Client: Which residue stands out at this site?

Consultant: An isoleucine on a helix of the target, a UTRA domain-containing protein from Hyphomicrobiales. Several side chains of the starting nanobody converge on it.

Client: These are the sequences, with the nanobody numbered sequentially.

Target: MPVEIDRPVAGDEVVLLERTTPQRYREWLIALTGGIEGVPAEIRNRIPAPEEELKTLLARMLPGDELWLARSRRFEPTALIGNRGIAVVRNGHAVWYRIGMHH

Starting nanobody: QVQLVESGGGLVQAGGSLRLSCAASGRHHNFPVLAWFRQAPGKEREFVAAVIFNWNHEYADSVKGRFTISRDNAKNTVFLQMNSLKPEDTAVYYCAAYIKVGNMRIHTGEIYWGQGTQVTVSS

Computed backbone of the complex, before any changes:
């Protein structure tokens, strides 16, 4: 079981990009990193399903909540500043955030 | 382009501990996969542990509870803390990093391997 990496956030700590699903989030991270085709099968075969990866985040959702791709407010990837991730959005505001990739 | 350098191997008595380090030389900080593999003489290389993106730590069943993988993004370094070592853990340990090759419209990745560091666990 992973150490808790979901943190509560104030709505202005992250910038919401677009609504998403666990599968689309997984695909987004893979595309941003150049794909995983070269990763050995022993590692690829151990990657959990997107929903299982996000199980603890999904468990925090209430009816009406949405998942959104998001980024940190401070964000300059060419300067290696910021992160990208996935947020639980409630009433239009991010309430939980998981970093998927640091820059 | 990218070189991986392992360190921290050595000789240790059964029940002991070692901490392996793997430093990546290069300007990349975005490694979707960092992993440790090992190979004993006469055996195939086997998976030990991986950090996949910023969220997944996976372990071979034979090392769960004894080994811990971690990363320090600020230094492009991955570590393997090995506790409760057994003679069966004796092997050359290799780190591996999946990195993005090319930055433009080429979305390919490569796995880079280190040279290995010997771990020997005596009875």
């Amino acid at each position: 079981m992973p150490v808790e990496i979901d943190r509560p956030v104030a709505g202005d700590e992250v910038v919401l990009l677009e609504r998403t699903t666990p599968q689309r989030y997984r695909e987004w991270l893979i595309a941003l990193t150049g794909g995983i085709e070269g990763v050995p099968a022993e590692i690829r075969n151990r990657i959990p399903a997107p929903e299982e990866e996000l199980k603890t985040l999904l468990a925090r959702m209430l009816p009406g909540d949405e998942l959104w791709l998001a980024r940190s407010r401070r964000f300059e990837p060419t300067a290696l500043i910021g992160n990208r991730g996935i947020a639980v959005v409630r009433n239009g505001h991010a309430v939980w955030y998981r970093i998927g990739m640091h820059h | 382009q990218v070189q991986l350098v392992e360190s921290g191997g050595g000789l240790v008595q059964a029940g002991g501990s070692l901490r392996l380090s793997c430093a990546a030389s290069g300007r990349h900080h975005n490694f979707p996969v960092l992993a440790w593999f090992r190979q004993a003489p006469g055996k195939e290389r086997e998976f030990v542990a991986a950090v996949i993106f910023n969220w997944n730590h996976e372990y071979a069943d034979s090392v769960k509870g004894r080994f811990t993988i971690s990363r320090d993004n600020a230094k492009n370094t991955v570590f393997l803390q090995m506790n409760s070592l057994k003679p069966e853990d004796t092997a050359v340990y290799y780190c591996a990093a999946y990195i993005k090759v090319g930055n433009m419209r080429i979305h390919t990745g490569e796995i880079y391997w280190g040279q290995g560091t010997q771990v020997t666990v005596s009875s």

Consultant: That isoleucine is target I43, surrounded by binder V33, F37, F47, A50 and I52. Every structure and outcome here is computed, with no affinity measurements behind it.

Client: What does the binder substitution Y98→S do in CDR3?

Consultant: It is expected to hurt. Tyrosine lies against target I36, G38 and V39 and hydrogen-bonds to the G35 backbone. Serine yields no reliable pose, probably being too short to cover that loop.

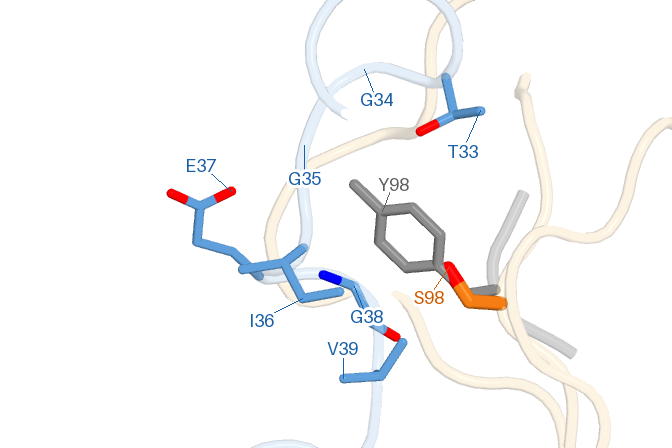
Y98→S beside target T33 through V39, with the old side chain gray, the new one orange and target residues blue. Here and below, any dashes link polar atoms that lie close in one sampled model; only those that persist from model to model count as bonds in the text.

Client: And the longer side chain of Y98→R?

Consultant: The predicted effect is negative, and the placement is uncertain. Arginine has reach, but its charge may suit target I36 and V39 less than an aromatic ring does.

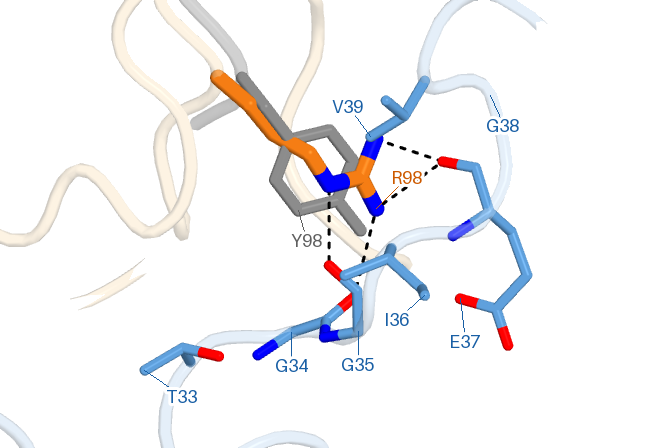
Y98→R with target residues T33 through V39.

Client: What about I52→H, W55→H and N56→L together in CDR2?

Consultant: This candidate underperforms in silico. In the incumbent, I52 meets target I43 and I47, N56 meets P48, and W55 touches R26 and L29 while hydrogen-bonding to E53. No dependable complex emerges, and the blame cannot be apportioned.

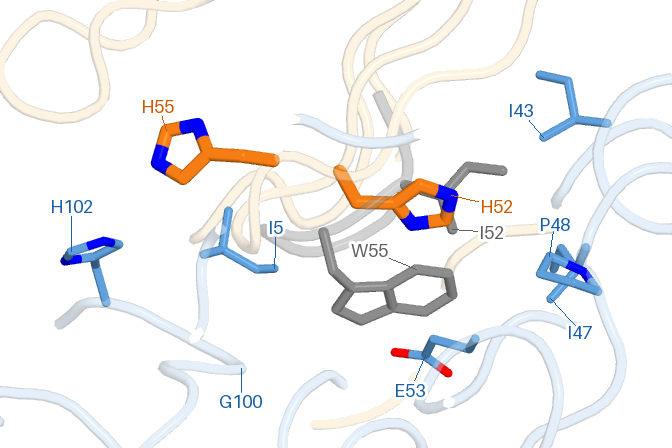
W55→H and I52→H laid onto the earlier pose, near target I43, I47 and E53.

Client: How does Y98→A fare?

Consultant: It is predicted to impair binding, leaving the pose unresolved. A methyl group presumably replaces neither the ring's packing nor its hydrogen bond.

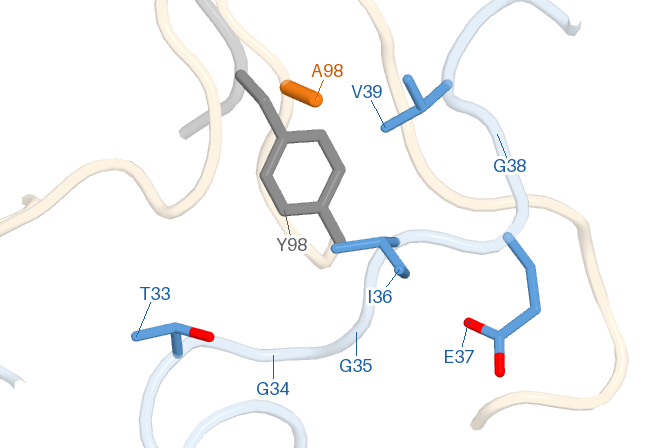
Y98→A alongside the target stretch from T33 to V39.

Client: What happens with N30→T in CDR1?

Consultant: The predicted effect is neutral, so the incumbent stays. Asparagine only grazes target T33 and M101, while threonine rests on M101, apparently too small a change to matter.

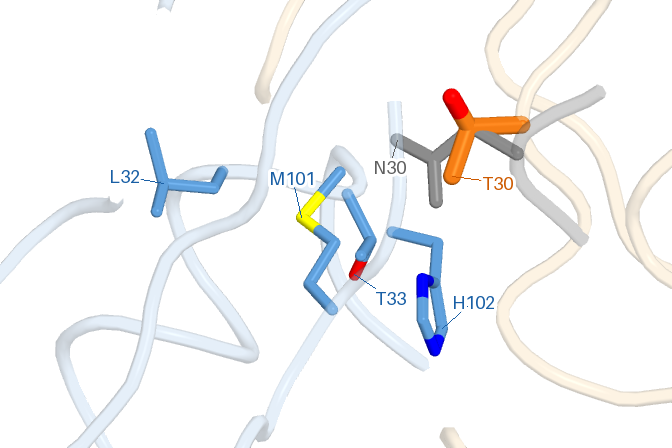
N30→T near target T33 and M101.

Client: Suppose F53→D in CDR2 joins T108→R and G109→T in CDR3?

Consultant: The combination is expected to hurt, and its docking is unclear. Binder F53 sits on target I30 and T33, while the other two lack steady contacts. A charge beside I30 could be costly, but nothing isolates it.

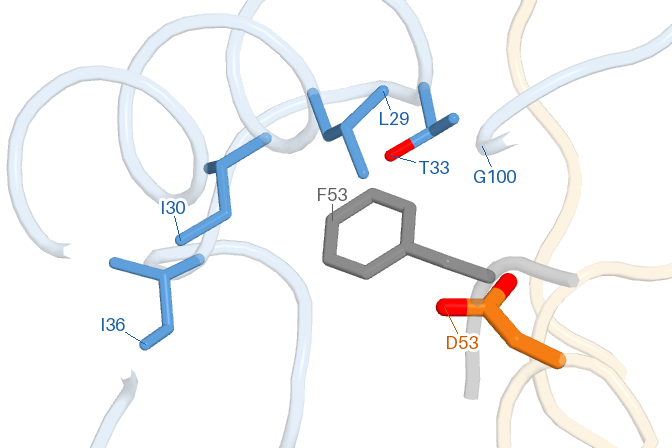
F53→D near target L29, I30 and T33.

Client: And F53→P, E58→W and T108→H?

Consultant: That set underperforms in silico, without a trustworthy pose. It removes the ring on target I30 and the CDR2 glutamate against target R46. Either loss might matter, as might proline's backbone constraint.

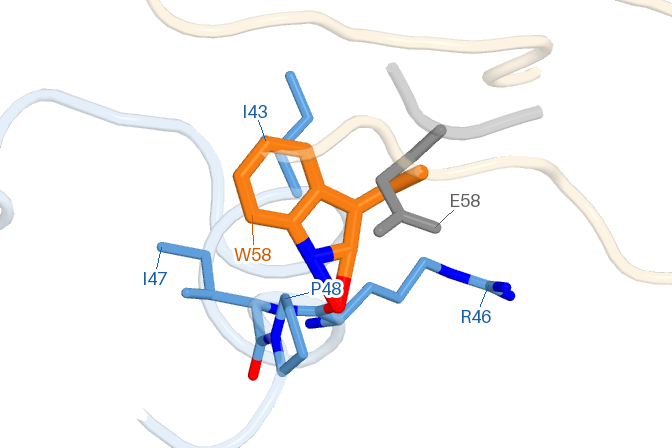
E58→W near target R46, I47 and P48.

Client: What does Y98→D do?

Consultant: It is predicted to impair binding, and no firm placement results. A short, charged side chain seems ill suited to the target's nonpolar I36 and V39 and nearby backbone carbonyls.

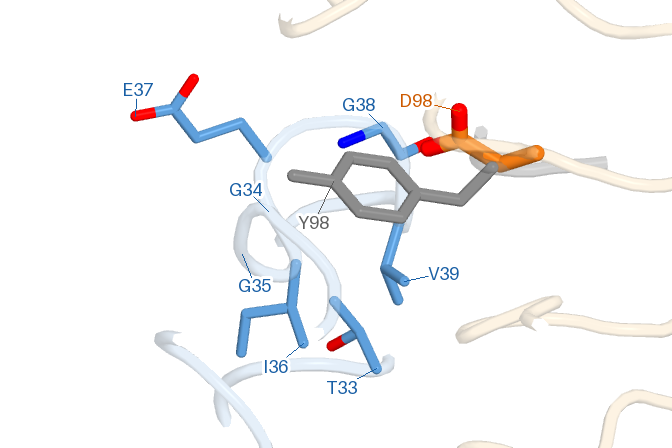
Y98→D with the target segment T33 through V39.

Client: How about N30→M, F53→L and N56→Y?

Consultant: The predicted effect is negative. These change the side chains facing target M101, I30 and P48, respectively. With the new pose in doubt, contacts cannot explain why.

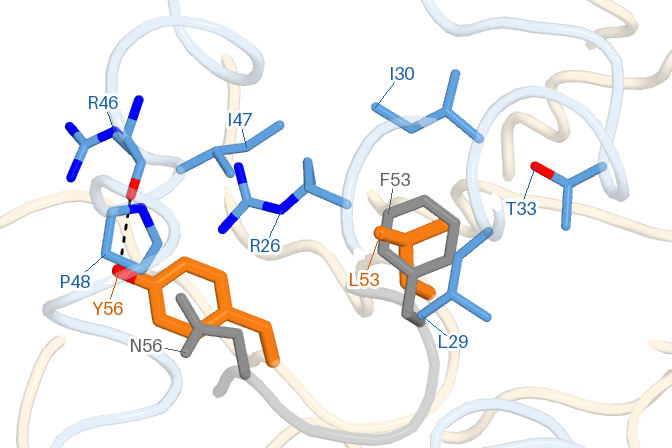
N56→Y and F53→L near target I30, T33 and P48.

Client: What of P32→D, I52→T and I111→L, one in each CDR?

Consultant: They are expected to hurt. The original residues touch target T33, I43 with I47, and P40, respectively. Making two of them polar may weaken packing, though no convincing pose is available to show it.

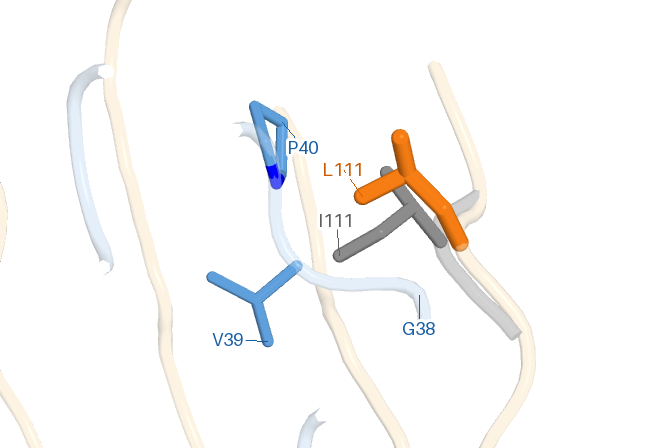
I111→L laid onto the earlier pose, beside target G38, V39 and P40.

Client: And I52→L, F53→L and I111→F?

Consultant: They perform about like the incumbent in silico and are not kept. Binder L52 retains target I43 and I47, L53 merely brushes I30 and its surroundings, and F111 adds V39 to P40. Binder W55 shifts from target R26 to I5. Gains and losses may cancel.

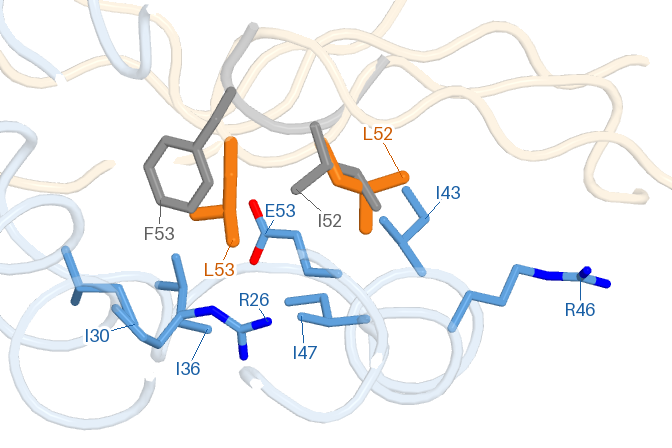
F53→L and I52→L near target I30, I43 and I47.

Client: What does Y98→W do?

Consultant: It is predicted to improve binding and becomes the incumbent. The hydrogen bond moves from the target's G35 backbone to that of G38, and the packing shifts to V39, P40 and I43. The larger ring plausibly covers this hydrophobic patch better. Meanwhile, binder I111 leaves target P40, and binder W55 trades target R26 for I5.

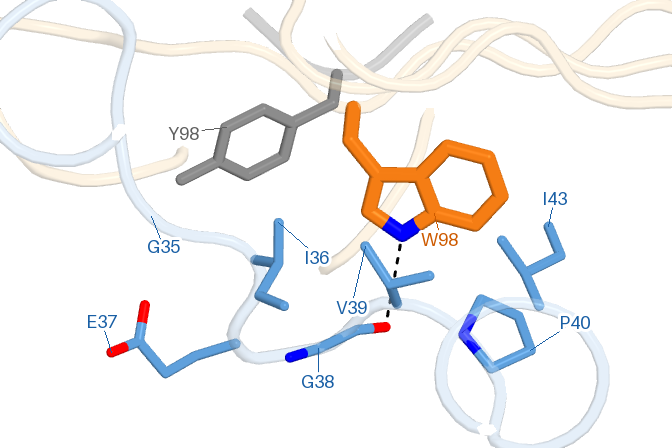
Y98→W among target G38, V39, P40 and I43.

Client: What about I52→L alone on that incumbent?

Consultant: It underperforms in silico, with no assured pose. Isoleucine's branching may fit target I43 and I47 better, but leucine keeps both contacts in the earlier triple substitution, so context seems to matter.

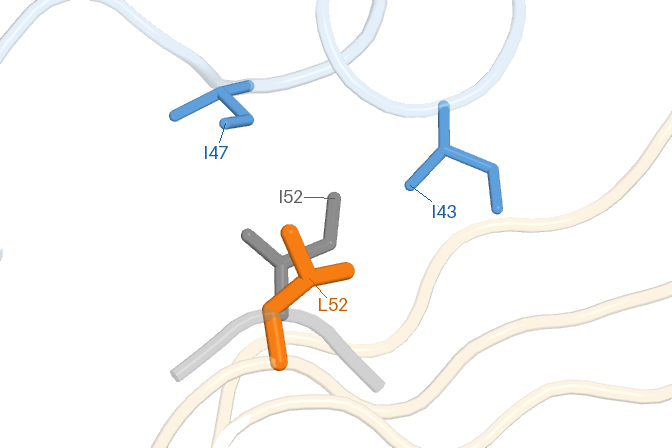
I52→L beside target I43 and I47.

Client: And N54→L in CDR2?

Consultant: The predicted effect is strongly positive, and this candidate takes over. Asparagine hydrogen-bonds to the target's G100 backbone, whereas leucine lies along I99, G100, M101 and H102. Glycine leaves room on that strand, and covering it with a nonpolar side chain likely outweighs the lost bond.

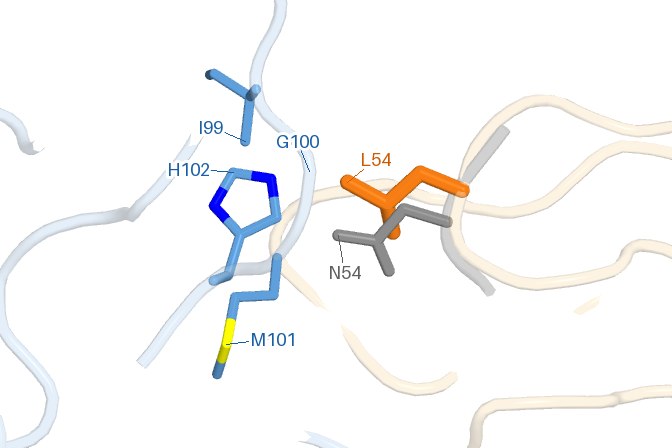
N54→L with target I99, G100, M101 and H102.

Client: How does I111→F fare by itself?

Consultant: It is expected to make little difference, so I111 stays. Phenylalanine reaches target P40 and I43, where isoleucine now has no steady contact. Binder K100 gains target T33, and binder G109 forms a backbone hydrogen bond with target G34. However, binder N30 and V33 lose target T33 and V39, perhaps offsetting that.

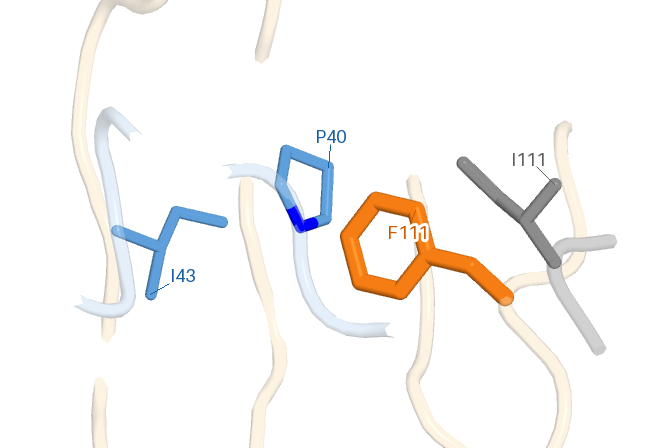
I111→F beside target P40 and I43.

Client: What about F31→T in CDR1, with F53→W and W98→L?

Consultant: Together they outperform the incumbent in silico and replace it. Binder position 31 has no steady contact either way. W53 keeps phenylalanine's contacts with target R26, L29 and I36, adds I30, and hydrogen-bonds to T33. L98 covers target I36, G38 and V39 instead of V39, P40 and I43, and binder H107 gains a backbone hydrogen bond with target G35. The broader ring at 53 may contribute, but no substitution earns the credit alone.

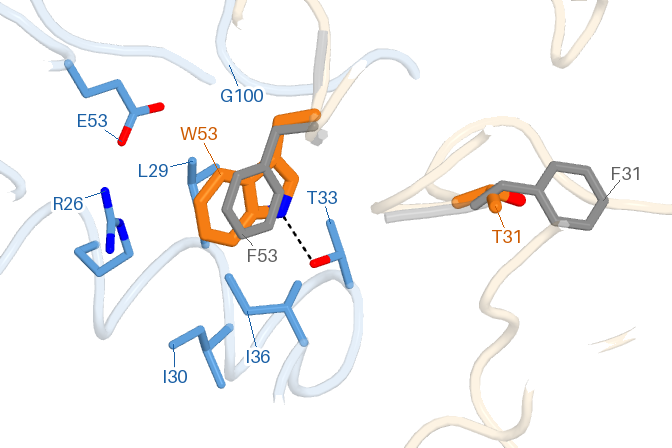
F53→W and F31→T, with target R26, L29, I30, T33 and I36.

Client: And A35→H in CDR1?

Consultant: It is predicted to impair binding severely, and no credible pose remains. Alanine only skims target I43, so a larger, polar ring probably crowds the packing around it.

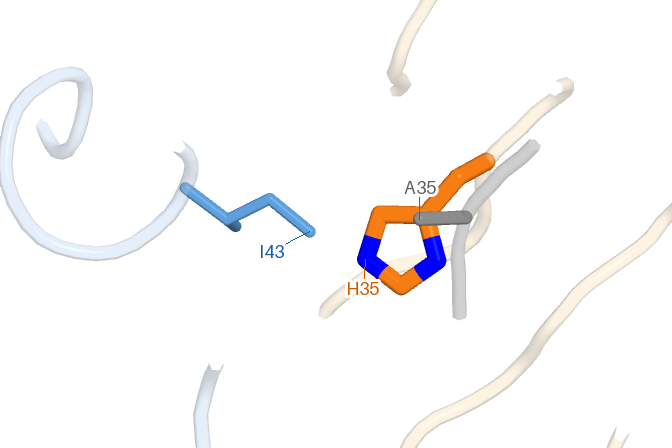
A35→H next to target I43.

Client: Which design comes out best overall?

Consultant: The one carrying F31→T, F53→W, N54→L and Y98→L relative to the start. It far outperforms the starting nanobody in silico, with a confidently modelled interface.

Final nanobody: QVQLVESGGGLVQAGGSLRLSCAASGRHHNTPVLAWFRQAPGKEREFVAAVIWLWNHEYADSVKGRFTISRDNAKNTVFLQMNSLKPEDTAVYYCAALIKVGNMRIHTGEIYWGQGTQVTVSS

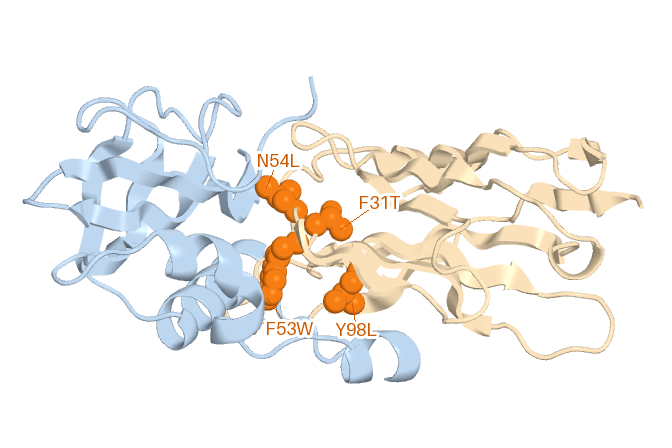
The whole final complex, with the target pale blue, the binder pale orange and side chains differing from the start as orange spheres.

Client: So what does this target want from a binder?

Consultant: The predictions favor broad hydrophobic coverage. Binder V33, F37, F47, A50 and I52 enclose target I43, with F47 and E58 against target R46. Leucine at binder 54, on the target's I99 to H102 strand, gives the largest predicted gain from one substitution, and neighbouring W55 hydrogen-bonds to that strand's backbone. Binder 53 appears to suit a large aromatic against target R26 through I36, although that evidence comes from a combination. Binder 98 needs a sizeable, uncharged side chain over target V39: tryptophan, tyrosine or, in the final context, leucine.

The predictions argue against small or charged residues at binder 98, histidine at 35, and replacing I52 on its own with leucine. Extra contacts at binder 30 or 111 bring no expected benefit by themselves.